Nanobody mutations against a RelE/ParE family toxin

The target is a RelE/ParE family toxin from a type II toxin-antitoxin system of Bacteroidota.

Target sequence: MELKIFWSQLAEDQLIDIFQAGVKIAKKIVTDIVDKTIDIDKNPKIGQTEELLKDRKQEFRYLVSSNYKIIYYINLETQRIVIANVFDTRQNPEKLSETK

Starting nanobody: QVQLQESGGGLVQPGGSLRLSCAASGTIISSNMMGWYRQAPGKERELVASILSSGFPIYAESVEGRFTISRDNVKNTLYLQMNSLKPEDTAMYYCRDISRGSWGQGTQVTVSS

Modelled complex:
């Protein structure tokens, strides 16, 4: 099974926001997040189930990099791994509901 | 399927410039997240720069201000302009289609006096 990693607009905007914070550590955080997704296509179930989104049809999973959850799901109809949210865990968990 | 062919590497003196190219086939780079990675001997491969599907560039701190990632959607080619090169930039440089998980074969950049 060959899956393409697709980044949602929300996830890309979140990378941009982190990068534009402009400090050295923010830039390392962004590159680490991108690199963390490298292996998802080869092992799609590597992430833990996201319990706060368990009622969603997508069956969201996550990986952790620094203070961020990289929220993703597998879309078999389009053969994509969708990076849906790069969620800063220091913010209100209710905002996870913005995950599409 | 996806084929990525890097070119433009070589030997250059410190302070010099090189432009790397990555010609792609079997993929349309304008809709993908693309990146340049490098690996120096004895070190792990590291992300140097990426360009998001939106066109926004992201850089490792070690190269920001010196390197510029860009793409030519007509030629389906990714570029890395490397200025103010340092010996620490010596590495094999790889093009990657991050969306597809595909790697090029690499092009060597050597910065020495």
């Amino acid at each position: 099974m060959e899956l393409k990693i697709f980044w949602s607009q929300l996830a890309e905007d979140q990378l941009i926001d982190i990068f534009q914070a402009g400090v050295k550590i923010a830039k390392k955080i962004v590159t680490d997040i991108v690199d963390k997704t490298i292996d998802i296509d080869k092992n799609p179930k590597i992430g833990q189930t996201e319990e706060l989104l368990k009622d969603r049809k997508q069956e969201f999973r996550y990986l952790v990099s620094s203070n961020y959850k990289i929220i993703y799901y597998i879309n078999l109809e389009t053969q994509r791994i969708v990076i849906a949210n790069v969620f800063d865990t220091r913010q209100n968990p209710e905002k996870l509901s913005e995950t599409k | 399927q996806v084929q990525l062919q890097e070119s433009g590497g070589g030997l250059v003196q410190p302070g010099g410039s090189l432009r790397l190219s990555c010609a792609a086939s079997g993929t349309i780079i304008s809709s993908n997240m693309m990146g340049w990675y490098r690996q120096a001997p004895g070190k792990e491969r590291e992300l140097v720069a990426s360009i998001l599907s939106s066109g926004f560039p992201i850089y490792a701190e070690s190269v920001e201000g010196r390197f510029t990632i860009s793409r030519d959607n007509v030629k389906n080619t990714l570029y890395l302009q490397m200025n103010s090169l340092k010996p620490e930039d010596t590495a094999m440089y790889y093009c990657r289609d991050i969306s597809r998980g595909s790697w090029g074969q690499g092009t060597q950049v050597t910065v020495s006096s």

The site spans a helical face of the toxin, where hydrophobic L15, I16, F19, V30, V34 and I38 lie among charged E12, K27, D35, D41 and K42, and a strand running from K4 to W7. Numbering is sequential along each chain and follows no antibody scheme. All structures and binding outcomes here are computed, and none comes from an experiment. Each mutant is made from, and compared with, the best design so far.

1. What does L52D/Y59F do in CDR2, where L52 rests against target E12 and I16 and Y59 only grazes target F19, K27 and T31? Prediction: Computed affinity is much lower, and no reliable binding pose emerges. An aspartate beside target E12 may be repelled, though the two mutations are not separated.

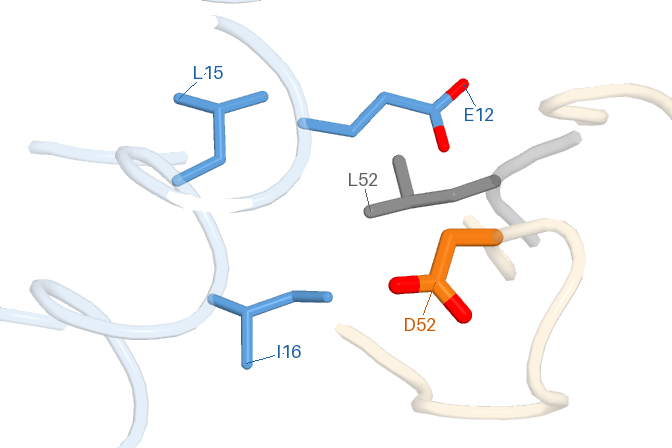
L52D is shown near E12, L15 and I16, with the old side chain gray, the new one orange and these target residues blue. In every panel, a dashed line is a polar contact in that particular model; the text follows the consensus of the predictions, so the two can differ.

2. In CDR3, S99 touches target K4 and hydrogen-bonds to the backbone of target I5. How does S99R fare? Prediction: Modelled affinity falls sharply, and the nanobody cannot be placed with confidence. A long, positive side chain probably fits poorly against the strand, next to target K4.

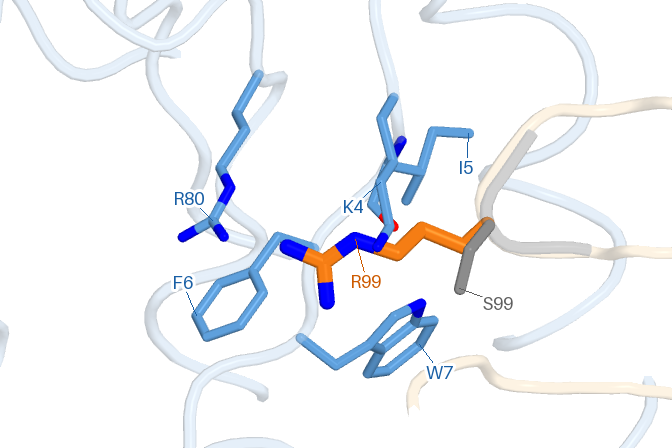
S99R is overlaid on the earlier design's pose, beside target K4, I5, F6 and W7.

3. What follows from L52Y/P57Y, which replaces the CDR2 leucine lying against target E12 and I16 and a proline that brushes target F19? Prediction: This mutant has far lower predicted affinity and no dependable pose. Tyrosine may be too bulky at 52, or losing the proline may loosen the loop.

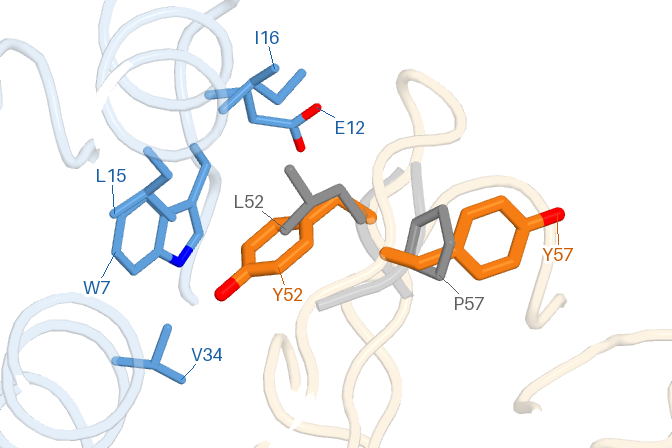
L52Y/P57Y is laid onto the earlier pose, near target W7, E12, L15 and I16.

4. CDR3 residue R100 lies against target K4. What is the effect of R100Y? Prediction: Expected affinity is about the same, so the starting design stays. Y100 also lies against K4, suggesting that either side chain can supply this contact and that removing the positive charge is not enough to help.

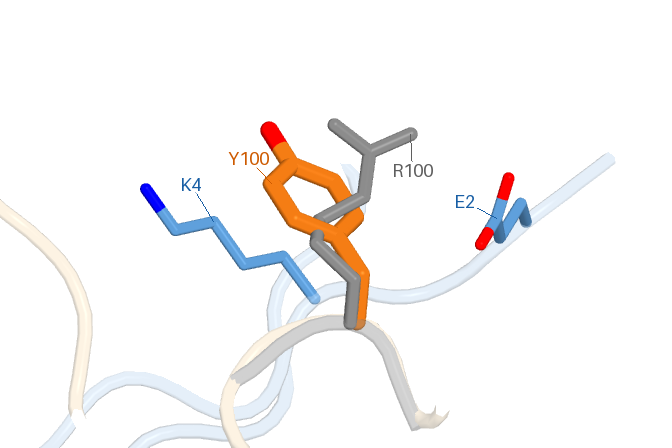
R100Y is shown with target E2 and K4.

5. How does L52H fare at the CDR2 contact with target E12 and I16? Prediction: Computed affinity is far lower, with no trustworthy pose. This single mutation shows that position 52 is sensitive in its own right. Taken with the aspartate and tyrosine mutants, it suggests a need for a nonpolar side chain of about leucine's size.

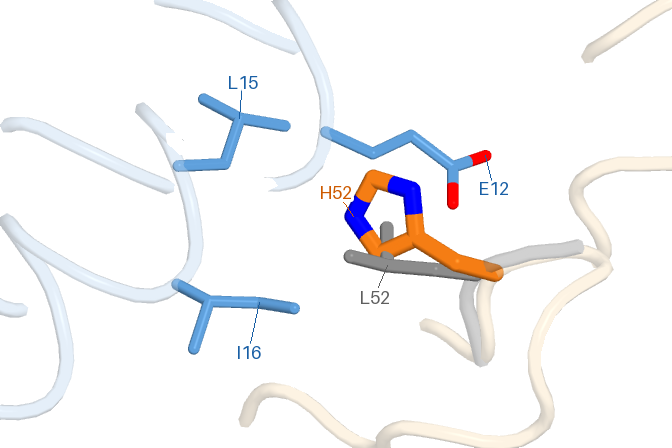
L52H is superimposed on the earlier pose, with target E12, L15 and I16.

6. F56 in CDR2 sits against target I16, F19 and Q20, while G101 in CDR3 skims target D41 and K42. What does F56R/G101E do? Prediction: Modelled affinity drops steeply, and the pose is uncertain. Arginine probably suits the largely hydrophobic patch poorly, although glutamate near target D41 could also contribute.

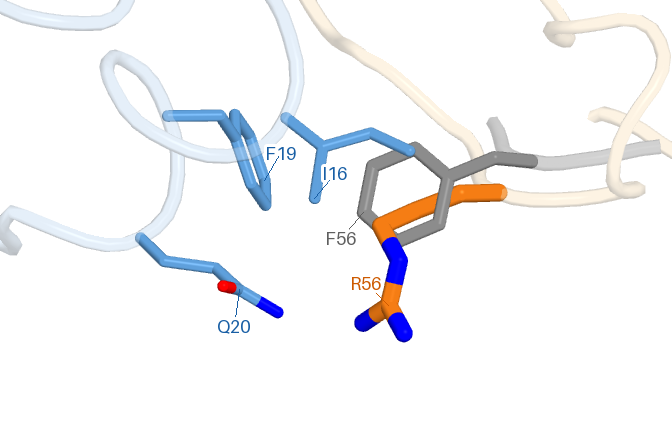
F56R is shown with target I16, F19 and Q20.

7. CDR2 residues S53 and S54 both hydrogen-bond to target E12 through their backbones, and S53 also uses its side chain. What happens with S53P/S54P? Prediction: Much lower affinity is predicted, without a reliable pose. Proline has neither a backbone NH nor a hydroxyl, so the pair likely removes the donors that hold the E12 carboxylate.

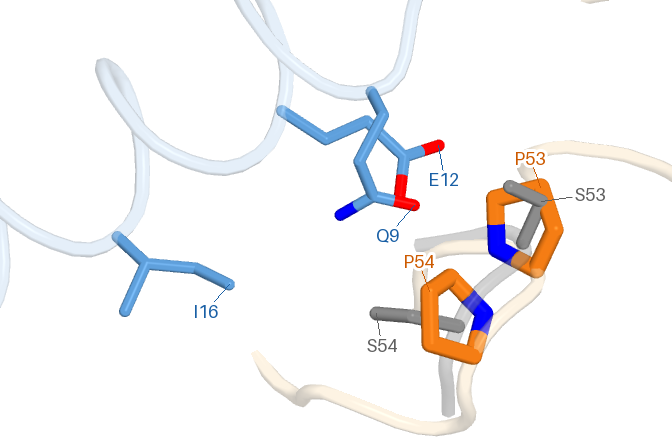
S53P/S54P is overlaid on the earlier pose, near target Q9, E12 and I16.

8. Y59 in CDR2 makes only glancing contact with target F19, K27 and T31. What does Y59W change? Prediction: Computed affinity is higher, and this becomes the best design so far. W59 settles against F19 and K27, and framework E61 gains a salt bridge to target K27. The larger ring probably reaches nonpolar surface that tyrosine scarcely covers.

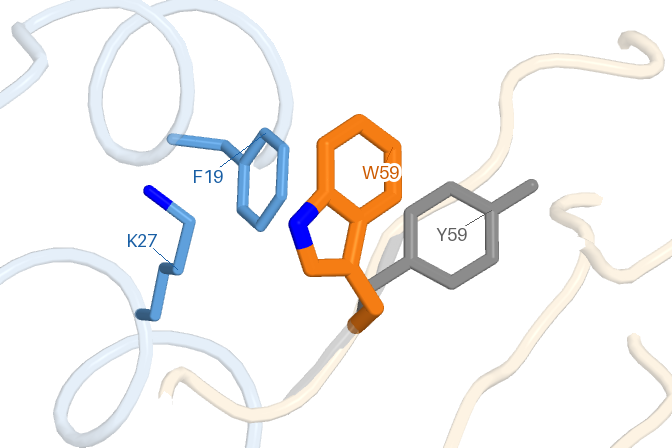
Y59W is shown beside target F19 and K27.

9. What comes of S53R/F56L in CDR2, given that S53 hydrogen-bonds to target E12 and F56 covers target I16, F19 and Q20? Prediction: Expected affinity is far lower, and no convincing pose is found. Arginine may crowd the loop at E12, and leucine may cover less of the helix, but their effects cannot be told apart.

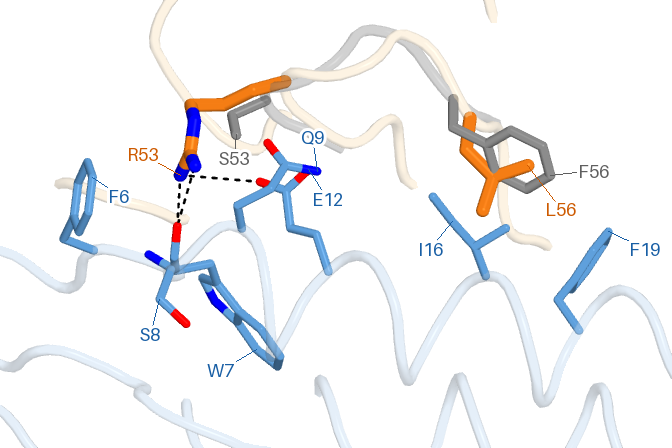
S53R/F56L is shown with target residues including W7, E12, I16 and F19.

10. How does F56I fare, exchanging the CDR2 ring on target I16, F19 and Q20 for a branched side chain? Prediction: Modelled affinity is lower, so F56 stays. I56 retains only the I16 contact, and salt bridges from binder E61 to target K27 and binder R100 to target E2 disappear. Hydrophobicity alone seems insufficient without the reach of a ring.

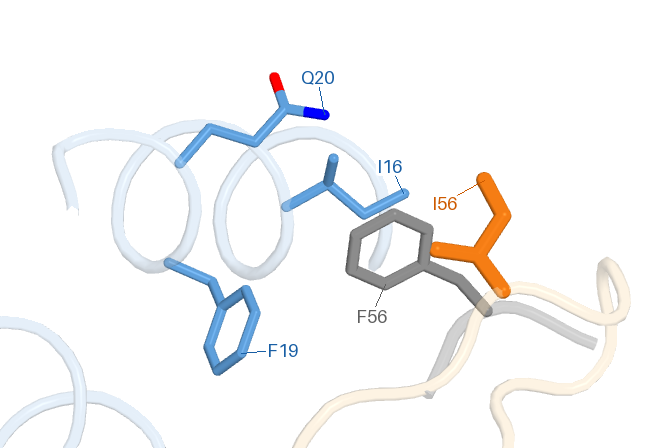
F56I is shown against target I16, F19 and Q20.

11. I28 in CDR1 has no lasting target contact, while S99 in CDR3 touches target K4 and pairs backbone to backbone with target I5. What does I28S/S99T do? Prediction: Higher affinity is predicted, and both mutations are carried forward. T99 keeps the backbone bond and leans on target F6, while S28 still makes no steady contact. The binder loses the N32 hydrogen bond to target K4, the E61 salt bridge to target K27 and R96 packing against target I38, and its R100 now sits near the like charge of K4. Threonine's preference for strands may help, but these mixed changes do not clearly explain the gain, and neither mutation is tested alone.

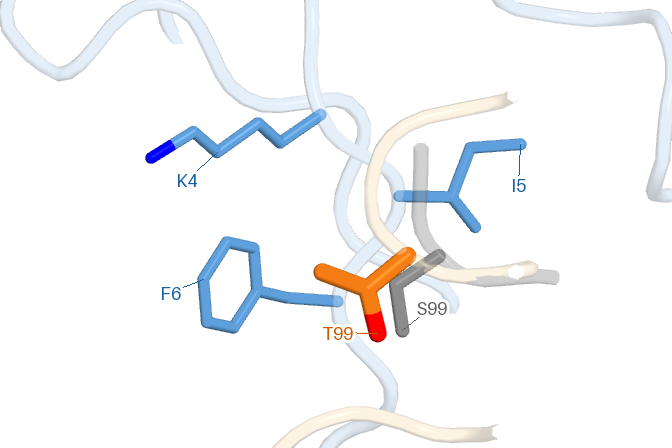
S99T is shown along target K4, I5 and F6.

12. G101 in CDR3 now just brushes target D41. What is the effect of G101S? Prediction: Computed affinity rises, and S101 joins the best design so far. It hydrogen-bonds to target D41 and K42, and binder R96 again rests on target I38. A small hydroxyl group that both donates and accepts hydrogen bonds plausibly suits these opposite charges.

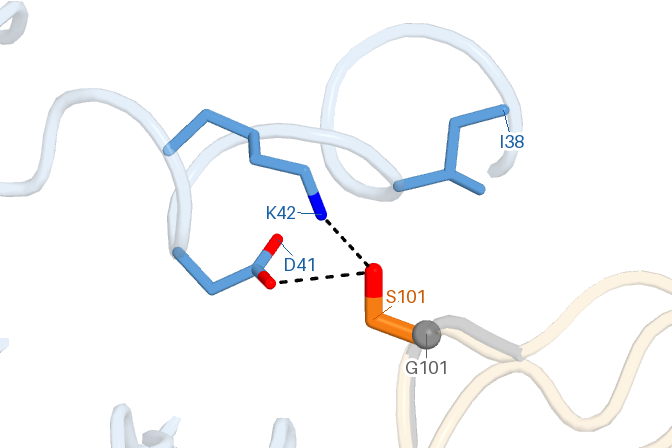
G101S is shown with target I38, D41 and K42.

13. With S53 bonded to target E12 and F56 spread over target I16, F19 and Q20, how does CDR2 respond to S53R/F56M? Prediction: Modelled affinity is much lower. R53 keeps the backbone bond to E12, adds a salt bridge to it, touches target F6 and bonds to the backbone of target W7. However, M56 reaches only I16, and binder S54 loses a hydrogen bond to E12. The losses apparently outweigh the new contacts.

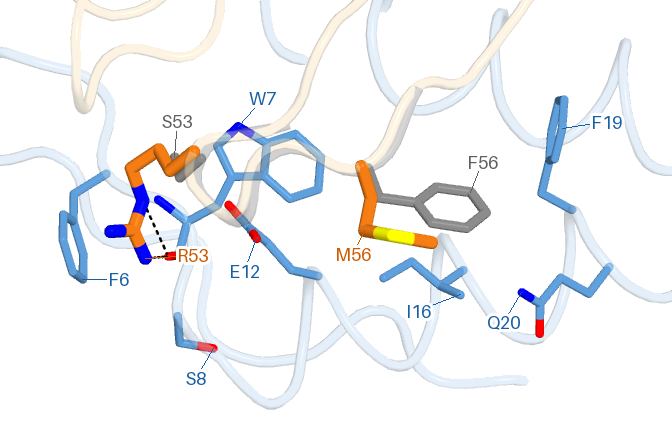
S53R/F56M is shown with target residues including F6, W7, E12, I16 and F19.

14. In CDR2, I58 contacts target F19 and V30, and W59 contacts target F19 and K27. What follows from I58Y/W59V? Prediction: Expected affinity falls a long way, and the pose is unresolved. Tyrosine may overfill the space at 58, while valine probably gives up the surface that tryptophan covers.

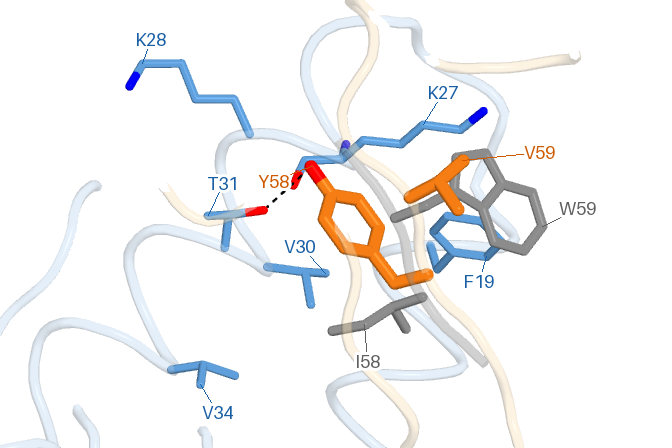
I58Y/W59V is shown near target F19, K27, V30 and T31.

15. What does F56Y do, adding a hydroxyl to the CDR2 ring that lies on target I16, F19 and Q20? Prediction: Computed affinity is essentially unchanged, and F56 is retained. Y56 preserves those contacts and adds a hydrogen bond to Q20. The ring seems to be what matters, and the new bond may merely replace one to water.

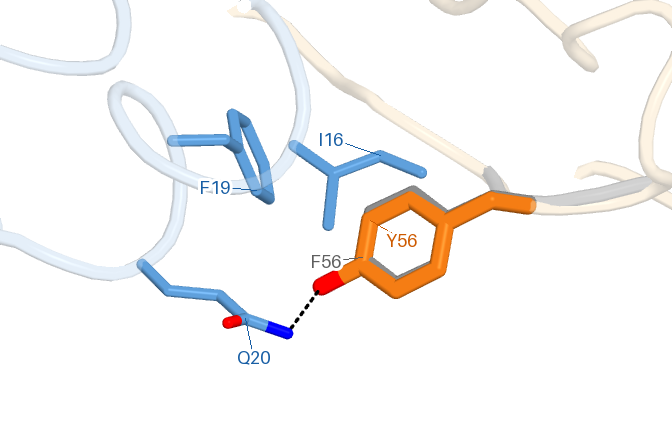
F56Y is shown with target I16, F19 and Q20.

16. CDR2 residues S53 and S54 each hydrogen-bond to target E12 through both backbone and side chain. How does S53H/S54L fare? Prediction: Far lower affinity is expected. H53 keeps its backbone bond and lies against E12, but L54 only grazes target Q9 and E12, and framework Y37 loses its hydrogen bond to target D35. As in the other mutants here, replacing serine appears to disrupt a close-fitting set of donors.

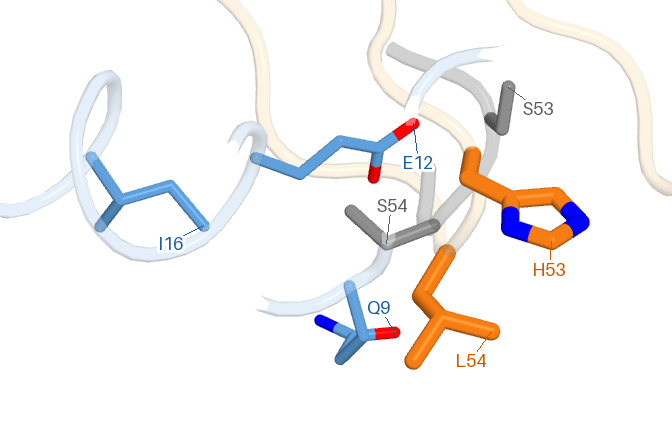
S53H/S54L is shown beside target Q9, E12 and I16.

17. In CDR3, R96 rests on target I38, bonds to its backbone and forms a salt bridge with target D39, while S101 hydrogen-bonds to target D41 and K42. What happens with R96S/S101D? Prediction: Modelled affinity is much lower. S96 has no stable target contact. D101 touches D41 and forms a salt bridge with K42, but its charge lies close to both D39 and D41. Repulsion and the loss of arginine's contacts may each contribute.

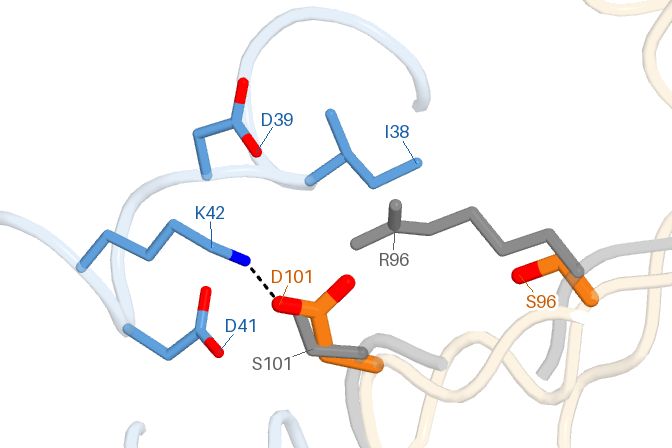
R96S/S101D is shown with target I38, D39, D41 and K42.

18. CDR3 residue I98 scarcely reaches target I5, V34 and I38, and R100 sits near the positive charge of target K4. What does I98F/R100D do? Prediction: Computed affinity is higher, and both mutations are kept. F98 presses against V34 and I38, and D100 forms a salt bridge with K4, although binder R96 no longer packs against I38. Better hydrophobic filling and complementary charge are both plausible causes, and neither is isolated.

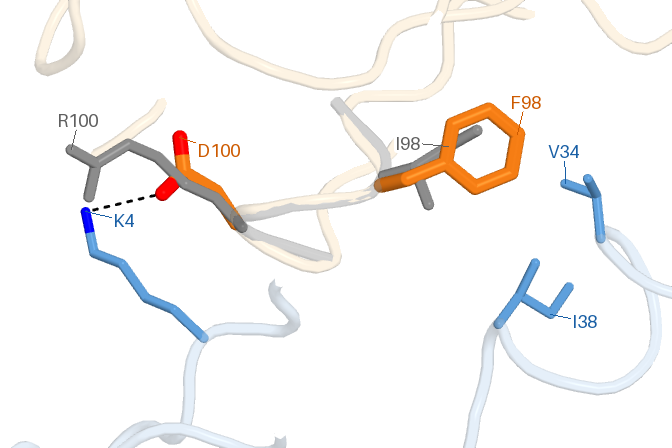
I98F/R100D is shown with target K4, V34 and I38.

The best design overall is mutant 18, which carries I28S/Y59W/I98F/S99T/R100D/G101S and has far higher predicted affinity than the starting nanobody.

Final sequence: QVQLQESGGGLVQPGGSLRLSCAASGTSISSNMMGWYRQAPGKERELVASILSSGFPIWAESVEGRFTISRDNVKNTLYLQMNSLKPEDTAMYYCRDFTDSSWGQGTQVTVSS

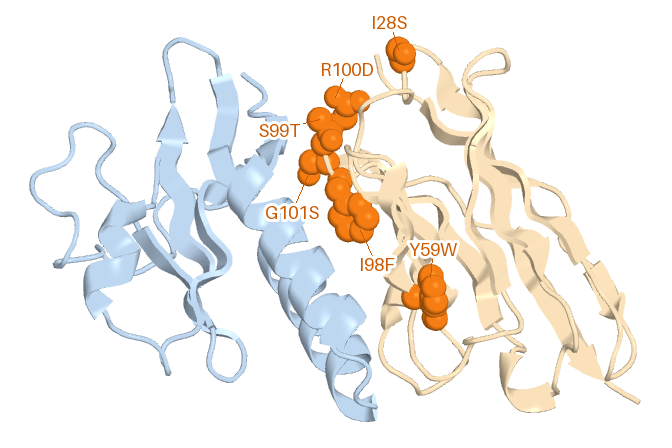
The final complex is shown with the target pale blue, the binder pale orange and the side chains that differ from the start as orange spheres.

In CDR2, the predictions favor leucine at 52 against target L15 and I16, and serines at 53 and 54 to hydrogen-bond to target E12. Around target F19, they favor phenylalanine or tyrosine at 56, the original isoleucine at 58 and tryptophan at 59. Framework Y37, L47 and E64 add contacts with target D35, V34 and K27 respectively, though no mutant tests them.

In CDR3, the favored combination has arginine at 96 bonding to the backbone of target I38, phenylalanine at 98 on target V34 and I38, threonine at 99 pairing with the target strand, aspartate at 100 facing target K4, and serine at 101 beside target D41. Of these, only the serine's benefit is shown by a single mutation.

The predictions argue against charged or ring-bearing residues at binder position 52, proline or bulky residues at 53 and 54, nonaromatic residues at 56, arginine at 99 and acidic residues at 101. Much of that evidence comes from paired mutations, so it is firmest for L52H, F56I and S99R.